Biochemist: The target is a DUF1016 N-terminal domain-containing protein from Bacteroidales.

Target sequence: MTDITQIQKPEYDAILRQAVAVIDRTRAMVATTICSAIGTAHWKIGKLLHDRKVESKHGSGVINRLSYDLTHRYPQMGVSPRNLWDMKKFYERFCDSEPKLRQTVAVFPWGHILTLMRKFGKDDNAILYYAQEIKKVVADEVEAFGKELPTSF

Starting binder sequence: SQEVADDVFSVLLGAQNGEVSQEEYERFVREQLRKATSSEDKAKLNIALVYVRFVFRRRRERQ

The predicted pose of the binder on its target:
Amino acid sequence: MTDITQIQKPEYDAILRQAVAVIDRTRAMVATTICSAIGTAHWKIGKLLHDRKVESKHGSGVINRLSYDLTHRYPQMGVSPRNLWDMKKFYERFCDSEPKLRQTVAVFPWGHILTLMRKFGKDDNAILYYAQEIKKVVADEVEAFGKELPTSF
Amino acid sequence: SQEVADDVFSVLLGAQNGEVSQEEYERFVREQLRKATSSEDKAKLNIALVYVRFVFRRRRERQ
Repeated sequence: MTDITQIQKPEYDAILRQAVAVIDRTRAMVATTICSAIGTAHWKIGKLLHDRKVESKHGSGVINRLSYDLTHRYPQMGVSPRNLWDMKKFYERFCDSEPKLRQTVAVFPWGHILTLMRKFGKDDNAILYYAQEIKKVVADEVEAFGKELPTSF
Repeated sequence: SQEVADDVFSVLLGAQNGEVSQEEYERFVREQLRKATSSEDKAKLNIALVYVRFVFRRRRERQ
């Protein structure tokens, strides 16, 4: 007498593999969505600060006040004056770059963005090259994060 | 709830900004987990906890 798993073992194994693949792809899509939203937030905050001419109009006073108000509303967000200033510089550095570079950099994790700006400043050719290498690292990080997401919600 | 969604997003962004300790983020998320009543809110908070652990582990590995 065979149980149900032995009766259809080759077909069942294919079904199991495909079900696992669907779950893994779904977790990867969730991880990608989360990482993209977070990476885009730094760009959008920087754009806001740039468009409103915050630093050039009133210097560090407005950024300090914004940091204070945001920290009281969102204590965990980590929006120090230095970090807000860096977001503004991030947008300003890349807003006029080639569209592909802009779109790629805008969704990078913050640590990678800060490293690019610190190491390569205004050297667009170097940034173009290393952004493509960072894109590969980011893809691997997103995949690894997806594998850590819970399978039961 | 919109309040949980906002808390989750601020923790996710904050973990990337790295200006607060991993322990403080995890303590905050666990406190929100104790208060959460819906399975949807609990799922969002668990994702935030996993993300915090992931980000800080990767940061340590890169040093």

Structural biologist: Every structure and effect discussed here is a computed prediction, plausible but unverified by experiment.

Biochemist: Which way does binding move with the binder mutations Gly14 to Leu, Glu19 to Lys, Val50 to Gly and Arg57 to His?

Structural biologist: Sharply downward, by prediction, with no reliable docking. Originally, loop residue Glu19 hydrogen-bonds to the target's Ser80 and Asn83, and Arg57 forms a salt bridge with target Glu148. Reversing one charge and largely removing the other could disrupt both, but no mutation is isolated.

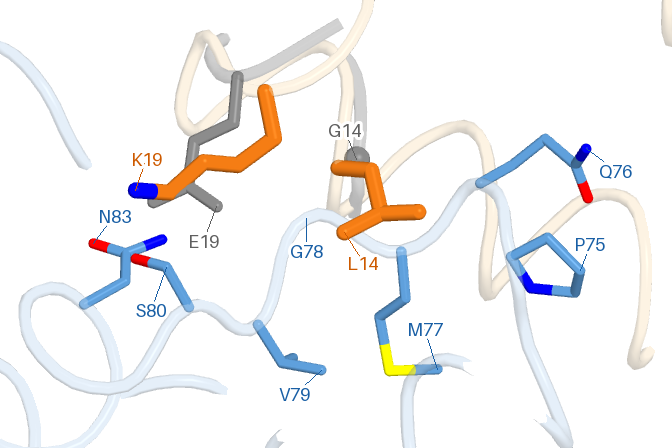
Glu19 to Lys and Gly14 to Leu, overlaid on the earlier pose near target Gln76, Ser80 and Asn83, with old side chains gray, new ones orange and target residues blue. In every panel, a dashed line is a polar contact in that particular model; the text goes by what most predictions agree on, which may be fewer bonds.

Biochemist: Does Phe28 to Tyr, in helix 2, help or hurt?

Structural biologist: It is predicted to be neutral. Either ring rests against target Gln76, and the hydroxyl adds no evident contact. The starting design remains the baseline.

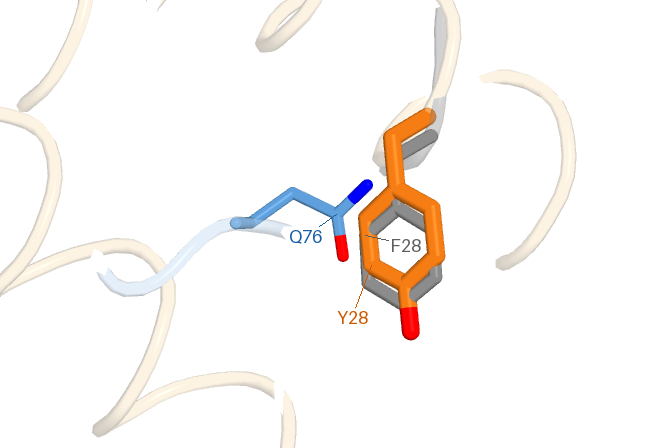
Phe28 to Tyr beside target Gln76.

Biochemist: Would Leu13 to Met with Val50 to Thr bind better or worse?

Structural biologist: Better, in the model, so this becomes the baseline. In helix 1, Met13 keeps leucine's contacts with target His42 and Met77 and also reaches Ile38 and Ala41. In helix 3, Thr50 adds target Leu149 to valine's partners, Phe145 and Glu148. Flexible methionine may fill its largely nonpolar site more fully, though either mutation could be responsible.

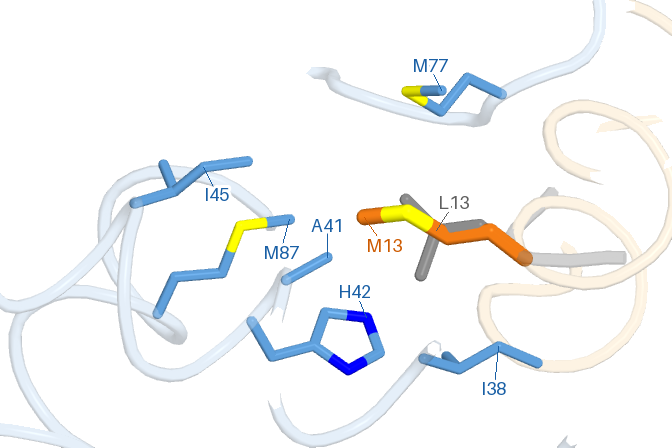
Leu13 to Met among target Ile38, Ala41, His42 and Met77.

Biochemist: Do Gly14 to Ala, Gln16 to Ile, Tyr25 to Thr and Phe54 to Lys tighten or loosen the modelled complex?

Structural biologist: They loosen it greatly, leaving no dependable pose. Isoleucine cannot make Gln16's hydrogen bond to the backbone of target Trp110, and lysine removes the ring lying against target Phe145. Either loss might contribute.

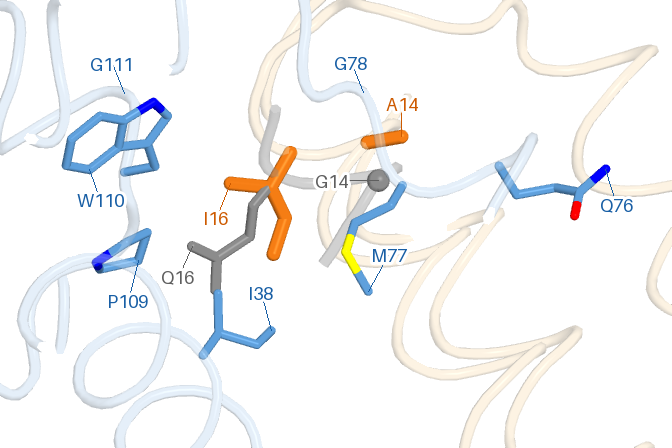
Gln16 to Ile and Gly14 to Ala, overlaid on the earlier pose near target Ile38, Met77 and Trp110.

Biochemist: Is combining Gly14 to Ile, Glu19 to Pro, Ala43 to Ser and Arg58 to Val deleterious?

Structural biologist: Yes, severely, the model suggests, and it cannot place the binder convincingly. Proline lacks Glu19's hydrogen-bonding side chain, and valine cannot keep Arg58's salt bridge to target Glu141. The individual costs are unknown.

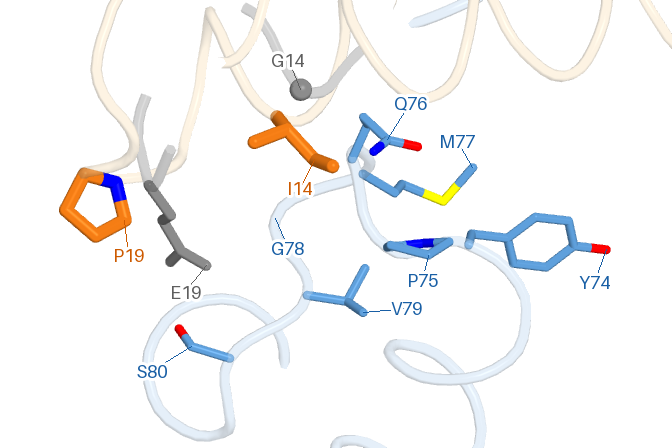
Glu19 to Pro and Gly14 to Ile, overlaid on the earlier pose near target Met77, Gly78 and Ser80.

Biochemist: In which direction does Met13 to Tyr shift binding?

Structural biologist: Predicted binding deteriorates steeply, and no trustworthy pose emerges. The space by target His42 and Met77 accepts leucine or methionine, so a rigid, polar-tipped ring probably fits it poorly.

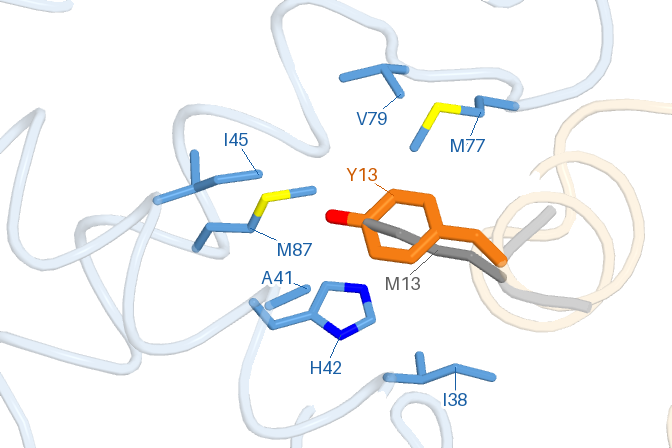
Met13 to Tyr among target Ile38, Ala41, His42 and Met77.

Biochemist: How do you rate Asn17 to Phe with Tyr51 to Phe?

Structural biologist: The pair hurts computed binding. Asn17 hydrogen-bonds to target His42 and Asn83 and the backbone of Met77 and Gly78. Phenylalanine packs there but cannot supply those bonds. Phe51 keeps its contacts with target Ile34 and Phe145, making position 17 the likelier cause.

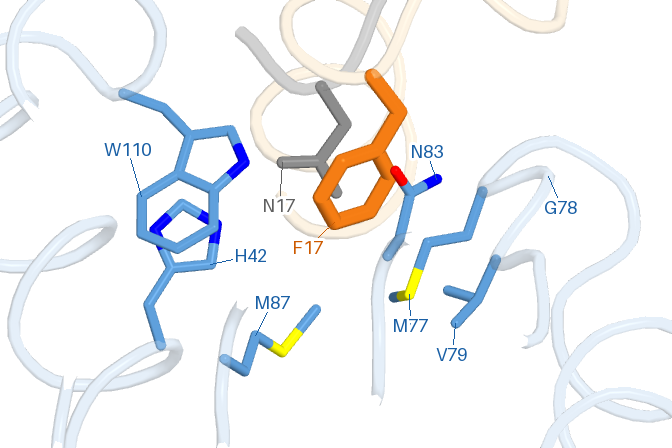
Asn17 to Phe near target His42, Met77, Gly78 and Asn83.

Biochemist: Would Phe9 to Tyr make the binder better or worse?

Structural biologist: Much worse, in the prediction. Phe9 in helix 1 lies against target Ala37, Ile38, Ala41 and Met77, while tyrosine retains only Met77. This hydrophobic patch seems unable to accommodate the hydroxyl.

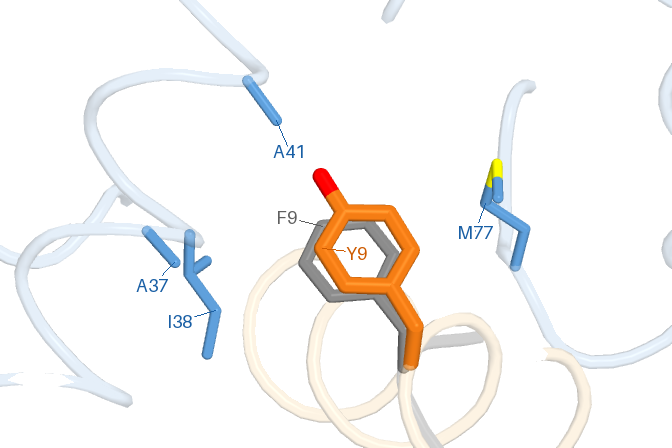
Phe9 to Tyr near target Ala37, Ile38, Ala41 and Met77.

Biochemist: Does Tyr25 to Gln tighten or loosen the modelled complex?

Structural biologist: It tightens it and becomes the baseline. From helix 2, glutamine keeps the hydrogen bond to target Gln76's backbone and trades ring packing for a bond to its side chain. Binder Val20 now meets Gln76 too. A slimmer polar residue may suit this spot.

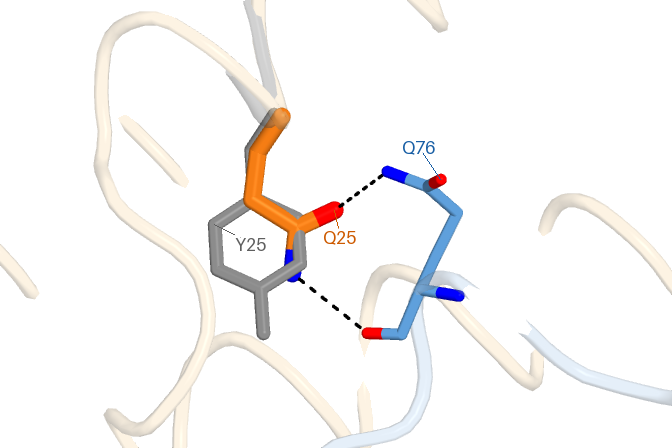
Tyr25 to Gln beside target Gln76.

Biochemist: Is Leu12 to Lys with Ile47 to Leu deleterious?

Structural biologist: Yes, strongly, by prediction. Lys12 brings a charge beside the target's nonpolar Ile34 and Ile38, while position 47 switches from target Leu149 to Phe153. Binder Phe9 and Met13 also lose some packing. Either mutation could be unsettling the hydrophobic fit.

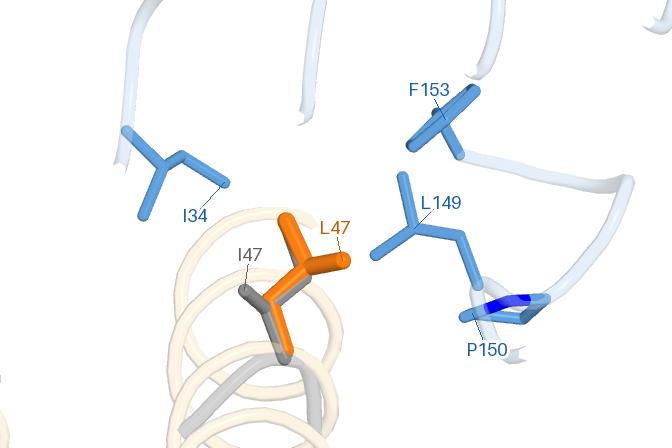
Ile47 to Leu near target Leu149, Pro150 and Phe153.

Biochemist: Which way does binding go with Asn46 to Glu?

Structural biologist: The model shows essentially no change. This helix 3 asparagine has no lasting target contact, and glutamate only grazes target Pro150. The baseline stays.

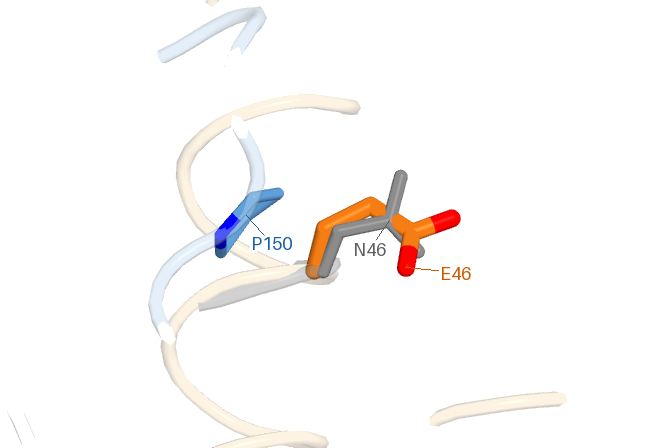
Asn46 to Glu near target Pro150.

Biochemist: Does Gly14 to Trp with Glu19 to His help or hurt?

Structural biologist: It hurts predicted binding badly, with no credible docking. Gly14 skims target Gln76 and Met77, probably leaving little room for tryptophan, and histidine may not reproduce Glu19's bonds to target Ser80. The effects cannot be separated.

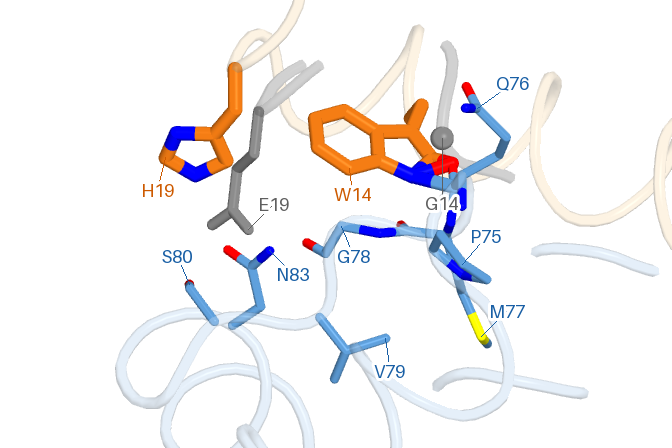
Glu19 to His and Gly14 to Trp, overlaid on the earlier pose near target Gln76, Met77 and Ser80.

Biochemist: Would Met13 to Ser, Gly14 to Ala, Gln16 to Tyr and Thr50 to Phe be better or worse?

Structural biologist: Far worse, according to the model, which finds no reliable arrangement. Serine would leave much of Met13's space by target His42 empty, while the other mutations add bulk at the interface. Any could contribute.

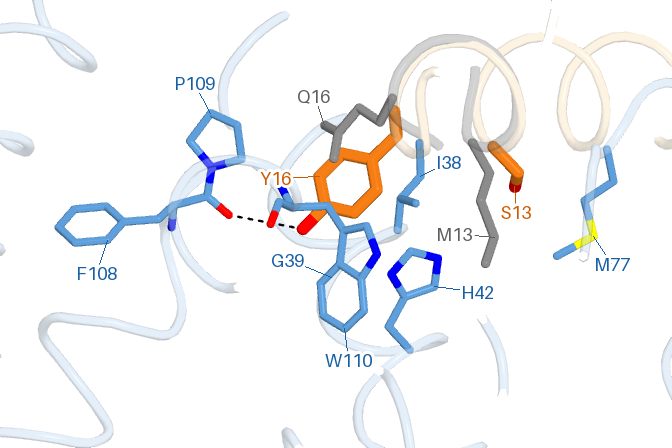
Gln16 to Tyr and Met13 to Ser, overlaid on the earlier pose near target Ile38, His42 and Trp110.

Biochemist: Does Gln16 to Tyr alone tighten or loosen the modelled complex?

Structural biologist: It loosens it greatly. Tyrosine still touches target Ile38 and Pro109 but loses the hydrogen bond to Trp110's backbone, and binder Phe9 and Leu12 lose packing. Glutamine's slender shape and amide probably both matter.

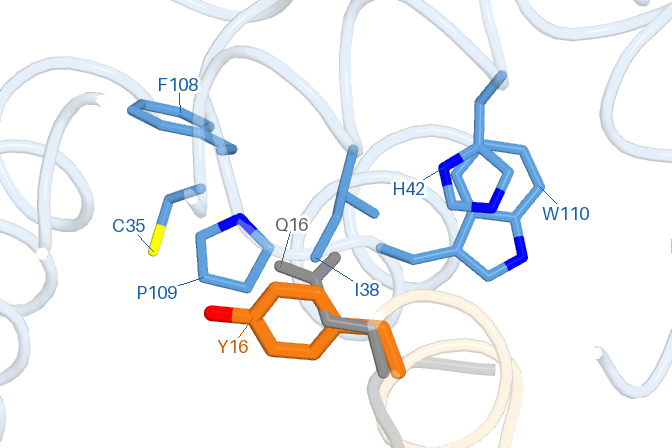
Gln16 to Tyr near target Ile38, Pro109 and Trp110.

Biochemist: Is Asp6 to Glu, in helix 1, deleterious?

Structural biologist: No, it is predicted to be neutral. The charge is preserved, and neither residue consistently touches the target. The baseline keeps aspartate.

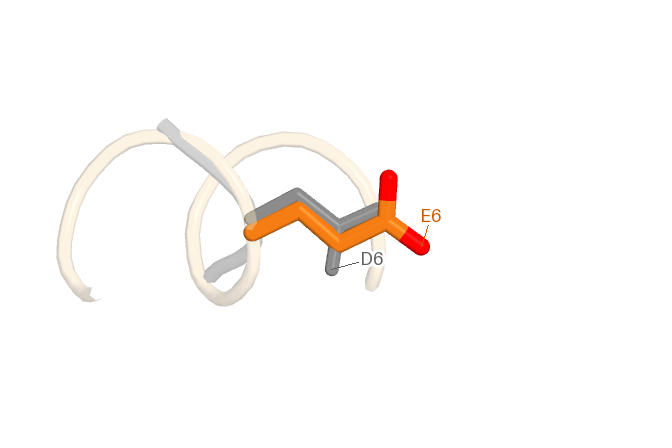
Asp6 to Glu, with no target residue close enough to draw.

Biochemist: Where does Gln25 to Asp take binding?

Structural biologist: Computed binding hardly moves, so Gln25 stays. The shorter aspartate loses the hydrogen bonds to target Gln76 and merely brushes it. Those bonds therefore don't readily explain glutamine's earlier gain; shedding tyrosine's bulk may matter more.

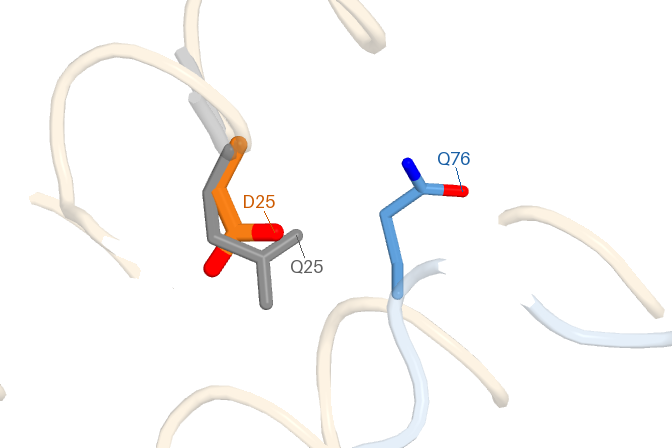
Gln25 to Asp beside target Gln76.

Biochemist: How do you rate Ser10 to Ala, Asn46 to Glu, Tyr51 to Met and Phe56 to His together?

Structural biologist: They help predicted binding and form the new baseline. Ala10 settles against target Tyr74, Gln76 and Met77, which serine only skims. Met51 keeps target Phe145 and exchanges Ile34 for Ile38. Glu46, neutral alone, grazes target Pro150, and position 56 has no stable target contact before or after. Closer nonpolar packing is a plausible explanation, but no single mutation can be credited.

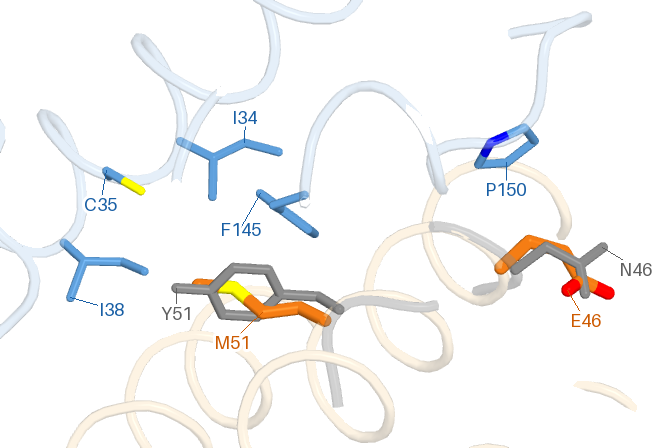
Tyr51 to Met and Asn46 to Glu near target Ile34, Ile38, Phe145 and Pro150.

Biochemist: Would Phe9 to Gln, Ala10 to Asn, Val11 to Ala and Glu19 to Gln be better or worse?

Structural biologist: Much worse, by prediction, with no convincing pose. Polar amides replace nonpolar groups facing target Ile38 and Met77, position 11 shrinks beside target Gln76, and position 19 loses its charge. The damage may be shared.

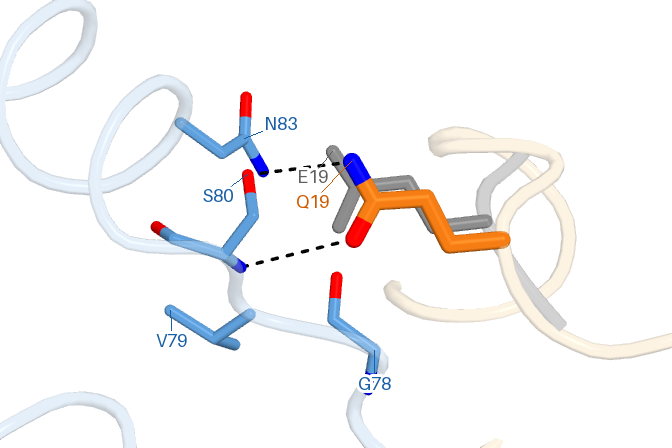
Glu19 to Gln near target Gly78, Ser80 and Asn83.

Biochemist: Which design is best overall?

Structural biologist: The one carrying Ala10, Met13, Gln25, Glu46, Thr50, Met51 and His56. It is predicted to bind far better than the start, with a confidently modelled interface.

Final sequence: SQEVADDVFAVLMGAQNGEVSQEEQERFVREQLRKATSSEDKAKLEIALTMVRFVHRRRRERQ

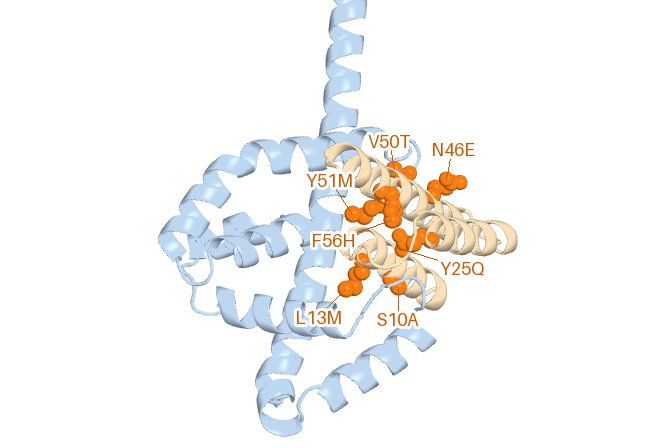
The final complex, with the target pale blue, the binder pale orange and side chains differing from the start as orange spheres.

Biochemist: What does this target want from a binder?

Structural biologist: The predictions favor well-fitted nonpolar residues on helix 1: Phe9 against target Ala37, Ile38 and Ala41, Met13 against His42 and Met77, and a small Ala10 by Tyr74. Beside these, they favor hydrogen bonders: Gln16 to the backbone of target Trp110, Asn17 to His42 and Asn83, and Glu19 to Ser80. Position 25 does well with glutamine or aspartate.

On helix 3, the best design packs Ile47, Thr50, Met51 and Phe54 against the target surface around Phe145 and Leu149, while Arg57 and Arg62 pair with target Glu148 and Glu141, respectively.

The clearest thing to avoid is tyrosine at binder positions 9, 13 or 16. Keeping Leu12, Gly14, Asn17 and Glu19 also looks prudent, although their replacements fare poorly only in combinations, so the evidence there is less direct.